# Redesigning a minibinder against an EthD family reductase

The target was an EthD family reductase from Actinomycetes.

Target sequence: MTAKLTMIYANPVDEEEFERRYKAHKELVSQVPDLLRAEYGKVFPKEDGTPRPRWRTADLYFADYDTAVAAFEHDNGMAVGRDAFDLATGGVEFLLSDIED

Starting binder: SDEEKLKAILDGVDIIIYFQARAFLKKMSEKQAKEFIELIAKAAEESPEGMATYDEIEKIFESVMAKN

Computed backbone of the complex, before any changes:
Amino acid sequence: MTAKLTMIYANPVDEEEFERRYKAHKELVSQVPDLLRAEYGKVFPKEDGTPRPRWRTADLYFADYDTAVAAFEHDNGMAVGRDAFDLATGGVEFLLSDIED
Amino acid sequence: SDEEKLKAILDGVDIIIYFQARAFLKKMSEKQAKEFIELIAKAAEESPEGMATYDEIEKIFESVMAKN
């Protein structure tokens, strides 16, 4: 696998609301064309009891860069992007990476 | 090119916003594309932080496509 799109969510304004909406968000992600795999992370709180550095991550895997781009230009991929920004009351970052050996 | 201008205007925004804008650009005539790029550039300048949002890009797209 040669490309992945990573979503990183900052701590939301309302954690319970985020978690309720995230269930539907995962269903939208499952409809992204040519998606090989999705991994959904919940970030561990820090050992010292301070707030989590981030809230959640998602990693979406594609065969290559061009496939990932086409998926997110498709209506279903655009729906994921839109929903992510609506969901992310604390912010979200998208990172598109080449997966090296 | 129109894609190169768009990329320059949206440099520094989240890459997914650029992909959205590029997908919209591909649905346009040459005249519509020019107007789209101009409106996006204006919106980016008017933002206090120079940021475009997903909703803002979609609103501009709809405005350009509604014109006859």

All structures and binding effects were predicted computationally, and none was measured.

## Round 1: I to M at position 16, F to L at 24

In the binder's second helix, I16 touched target F72, F85 and F94, while F24 rested against target M78. Together the swaps were predicted to be neutral and were not kept. M16 traded target F85 for L5, L24 made no stable contact, and binder K27 gained a salt bridge to target D75. Gains and losses may have balanced.

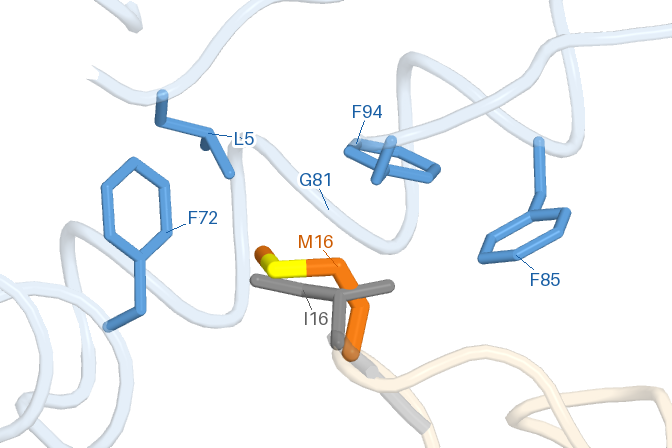
I to M at position 16 near target L5, F72, F85 and F94, with the old side chain gray, the new one orange and target residues blue. These views use one predicted model apiece and draw its polar contacts as dashes; the text goes by what most predictions agree on, which may be fewer bonds.

## Round 2: Y to F at position 54

Binder Y54, in the fourth helix, lay against target G81, R82 and F85. Removing its hydroxyl left predicted binding about the same, so the parent sequence, the best design so far, stood. F54 kept all three contacts, suggesting that the ring did the packing.

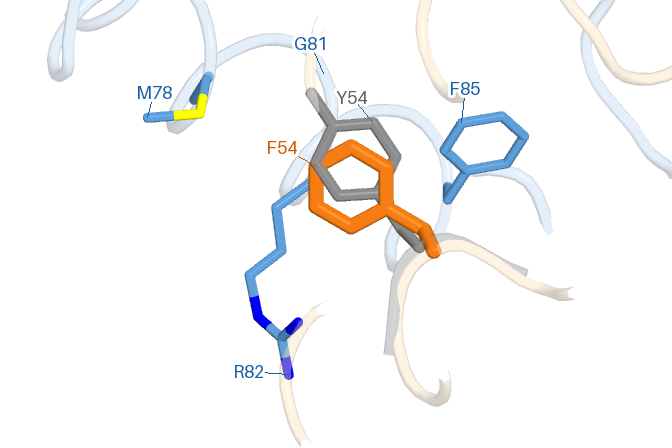
Y to F at position 54, beside target M78, G81, R82 and F85.

## Round 3: V to T at position 13, T to S at 53, Y to F at 54

The binder's loop residues V13 and T53 had no lasting target contacts, whereas Y54 met target G81, R82 and F85. The combination was predicted to be neutral and was dropped. None of the three positions changed partners, which probably explained the result.

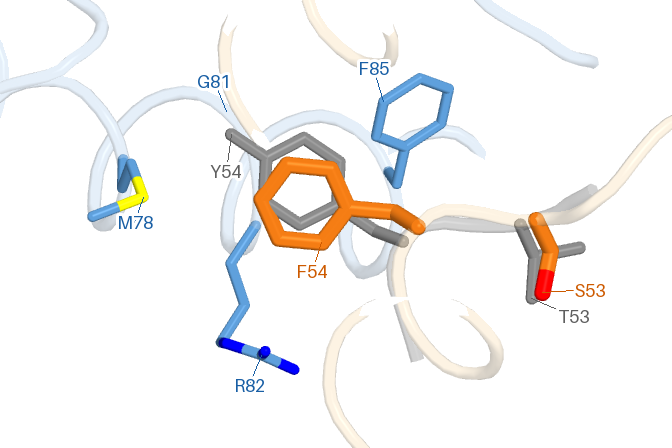
Y to F at position 54 and T to S at 53, near target M78, G81, R82 and F85.

## Round 4: A to G at position 23, S to N at 29

Binder A23, in the second helix, touched target E73, while loop residue S29 had no regular partner. The variant was predicted to bind more tightly and became the parent sequence.

G23 only grazed target E73, and N29 remained uninvolved. Binder F19 now reached target F72, binder R22 packed against target E73, and binder K27 paired with target D75, although binder D14 lost a hydrogen bond to the target F94 backbone. Removing a methyl group may have let the helix settle closer, but neither swap was tested alone.

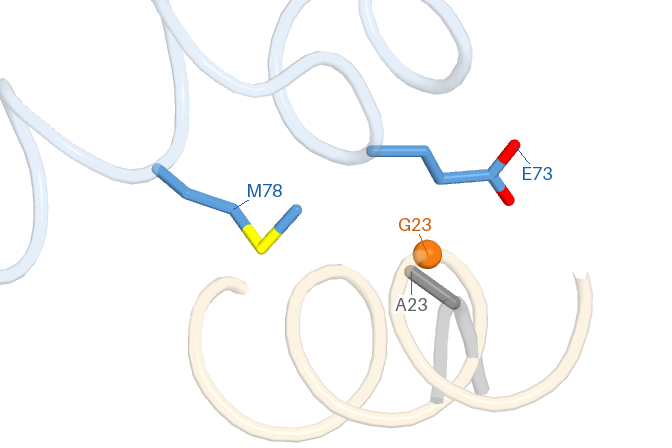
A to G at position 23, beside target E73 and M78.

## Round 5: F to Y at position 19, E to V at 58

Binder F19, in the second helix, contacted target V69, F72 and L96. Binder E58, in the fourth, formed a salt bridge with target R82. These swaps were predicted to be strongly deleterious and were rejected. The binder could not be placed reliably, leaving no contacts to interpret. Burying a hydroxyl or removing the charge pair could have been responsible.

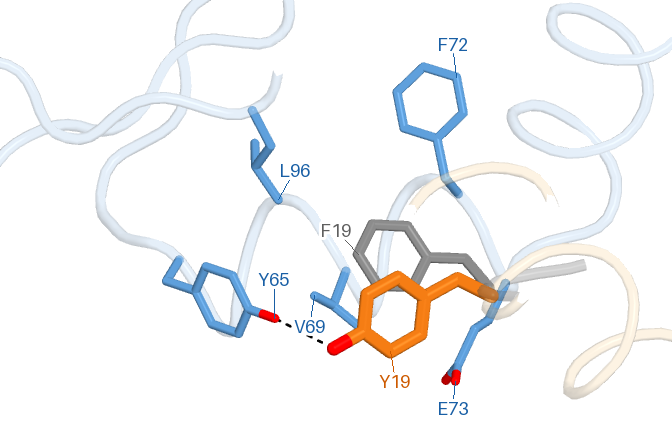
F to Y at position 19, with target Y65, V69, F72, E73 and L96.

## Round 6: G to A at position 23, Y to F at 54

Binder G23 skimmed target E73. Besides its ring contacts, Y54 in this parent hydrogen-bonded to the backbone of target M78. Weaker binding was predicted, so the parent sequence stayed.

A23 pressed on target E73 again, and F54 lacked the hydrogen bond. Binder F19 and R22 lost the packing gained in round 4, and binder D55 lost a salt bridge to target R82. Since F54 alone had appeared neutral earlier, the restored methyl group was the likelier cause.

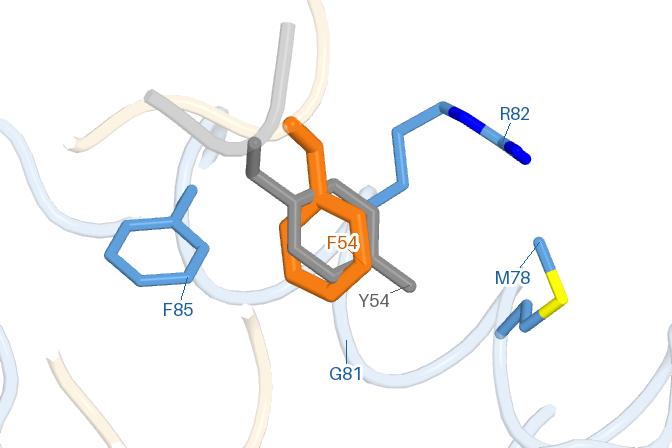
Y to F at position 54, with target M78, G81, R82 and F85.

## Round 7: Q to A at position 20, F to L at 24, Y to F at 54

Binder Q20 and F24 both leaned on target M78, whose backbone accepted the hydrogen bond from binder Y54. The three swaps were predicted to stabilize the complex and were carried forward. A20, L24 and F54 all packed against target M78, and F54 retained the ring's other contacts. A compact, nonpolar surrounding plausibly suited methionine, though no single swap could be credited.

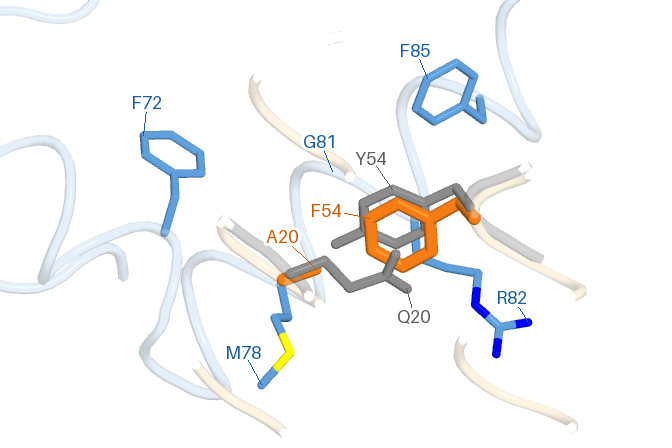
Y to F at position 54 and Q to A at 20, near target F72, M78, R82 and F85.

## Round 8: I to T at position 17

Binder I17, early in the second helix, sat against target F85. With threonine there, the design was predicted to bind far more tightly, and it became the parent sequence.

T17 hardly reached target F85, and binder I16 lost that contact too. Instead, I16 met target L5, and binder I15 gained target F94 and L95. The smaller side chain may have let this end of the helix shift toward the target's strands.

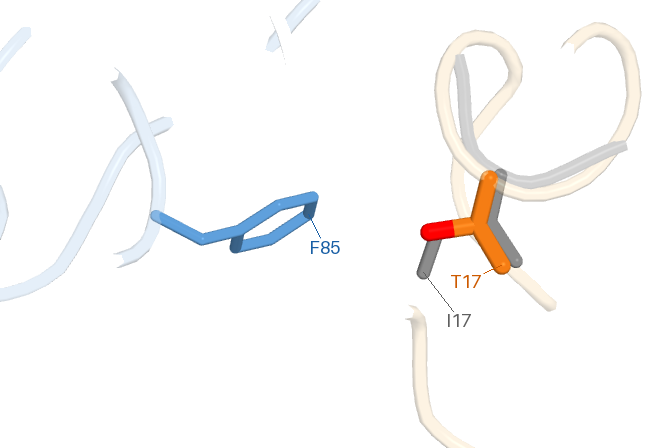
I to T at position 17, beside target F85.

## Round 9: F to A at position 19

The ring of binder F19 spanned target V69, F72 and L96. Its removal was predicted to make little difference, and F19 was retained. A19 touched only target F72, while binder I15 gained target V69 and lost F94 and L95. Repacking may have compensated, but the contacts did not fully explain this tolerance.

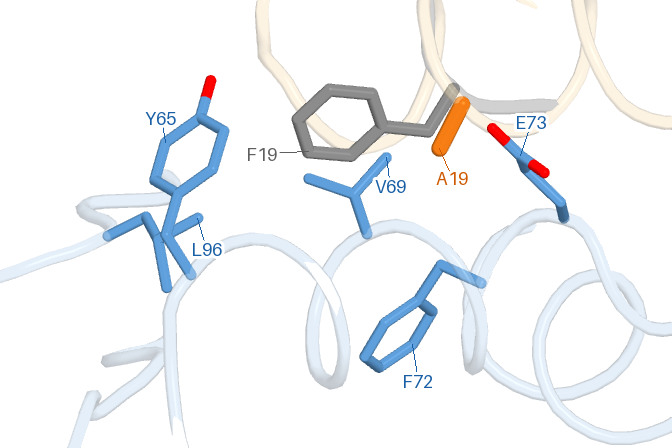
F to A at position 19, near target V69, F72 and L96.

## Round 10: E to S at position 30, E to D at 56

Binder E30 and E56, in the third and fourth helices, made no persistent target contact. The prediction was neutral, and neither swap was adopted. S30 and D56 also stayed out of the interface, the likely reason.

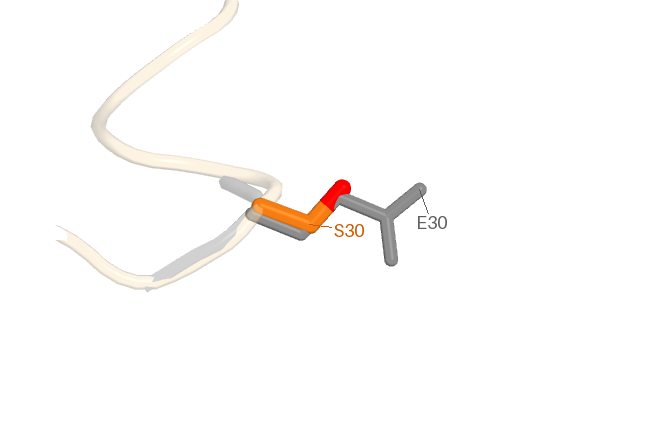
E to S at position 30, with no target residue near enough to draw.

## Round 11: D to A at position 2

D2, in the binder's first helix, had no stable partner on the target. Predicted binding was essentially unchanged, and the parent sequence stood. A2 found no partner either, so this position probably mattered little to the interface.

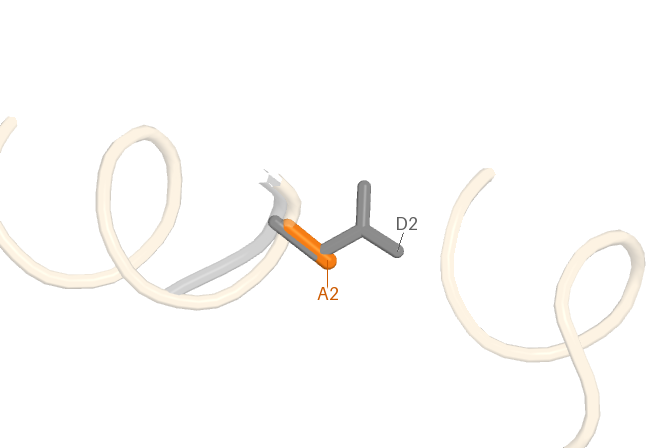
D to A at position 2, with no target residue close enough to show.

## Round 12: A to L at position 20, L to E at 24

Binder A20 and L24 both contacted target M78. The pair of swaps was predicted to destabilize the complex greatly and was discarded.

Both new residues still touched target M78 and also reached R82, E24 through a salt bridge. However, binder F54 lost target M78, binder I15 lost target L95, and binder D14 lost target F85. Extra bulk, or a charge beside methionine, may have disturbed the fit.

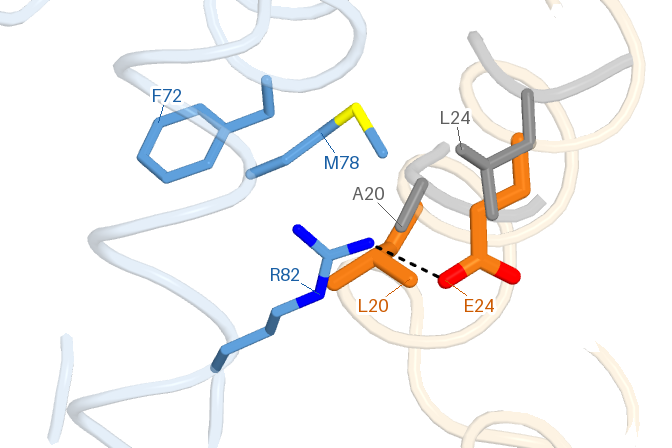
A to L at position 20 and L to E at 24, with target F72, M78 and R82.

## Round 13: F to W at position 54

Binder F54 nestled among target M78, G81, R82 and F85. The tryptophan variant was predicted to bind more weakly and was set aside. W54 touched the same residues, so the contacts offered no explanation. Perhaps its larger ring fitted less comfortably.

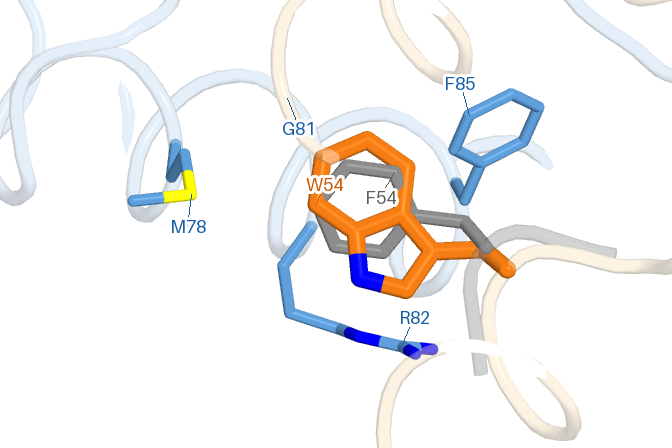
F to W at position 54, among target M78, G81, R82 and F85.

## Round 14: I to K at position 15

Binder I15 lay across the target strand residues F94, L95 and L96. Lysine was predicted to be deleterious, so isoleucine stayed. K15 kept only target L96, and binder D14 lost target F85. A flexible, charged chain probably covered this nonpolar stretch less well.

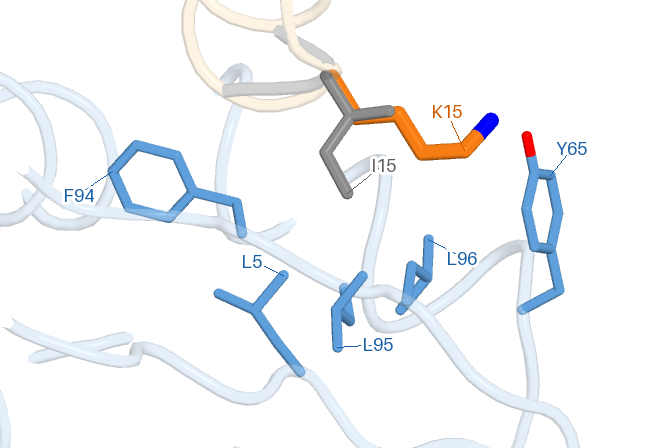
I to K at position 15, near target F94, L95 and L96.

## Round 15: D to F at position 14, G to H at 23, K to N at 26

Binder loop residue D14 touched target F85 and F94. Binder G23 brushed target E73, with which binder K26 formed a salt bridge. Much weaker binding was predicted, and the swaps were rejected. No dependable bound structure emerged, so crowding by the new rings and loss of the salt bridge remained guesses.

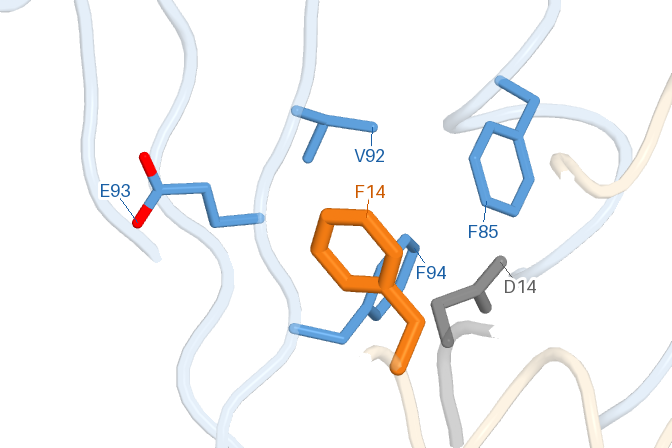
D to F at position 14, with target F85, V92, E93 and F94.

## Round 16: I to P at position 15, T to I at 17

Binder I15 covered target F94, L95 and L96, while T17 scarcely met target F85. The swaps were predicted to destabilize the complex severely and were not kept. P15 only grazed target F94, and I17 again rested on target F85. Reversing round 8 may have been enough, though proline probably also cost packing against the strand.

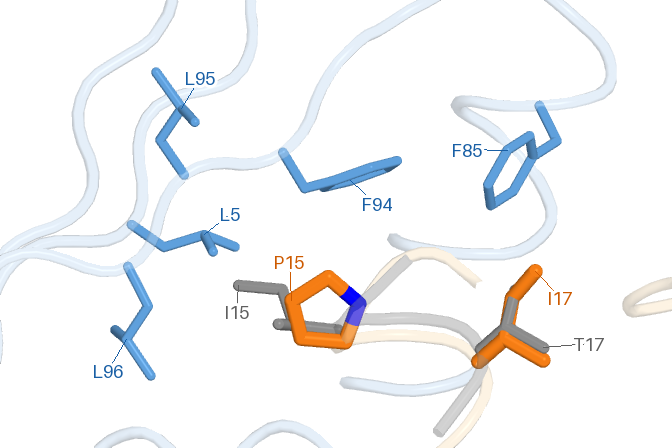
I to P at position 15 and T to I at 17, near target F85, F94, L95 and L96.

## The final design

The best design came from round 8: SDEEKLKAILDGVDIITYFAARGLLKKMNEKQAKEFIELIAKAAEESPEGMATFDEIEKIFESVMAKN

It carried T17, A20, G23, L24, N29 and F54, and was predicted to bind far more tightly than the start, with a confidently modelled interface.

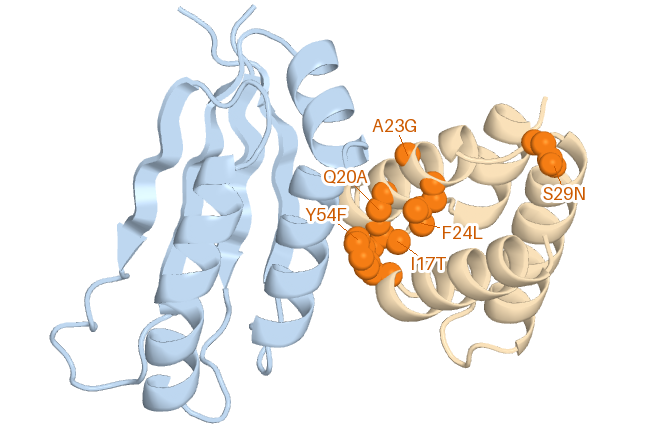
The final complex, with the target pale blue, the binder pale orange and side chains changed from the start as orange spheres.

## What the predictions favored

The predictions favored nonpolar binder side chains against the target's strands, with I15 on target F94, L95 and L96, and I16 on target L5, F72 and F94. Binder F19 extended this patch, although alanine was tolerated. Around target M78, the preferred combination was a small A20, an aliphatic L24 and a single aromatic ring at 54. Threonine was strongly favored over isoleucine at 17, and glycine probably over alanine at 23.

Complementary charges completed the modelled interface: binder R22 and K26 paired with target E73, binder K27 with target D75, and binder E58 with target R82.

The predictions argued against lysine at binder position 15 and tryptophan at 54. They also disfavored these binder combinations: Y19 with V58, L20 with E24, F14 with H23 and N26, and P15 with I17. Overall, they favored compact side chains that seemed to leave their neighbors room to pack.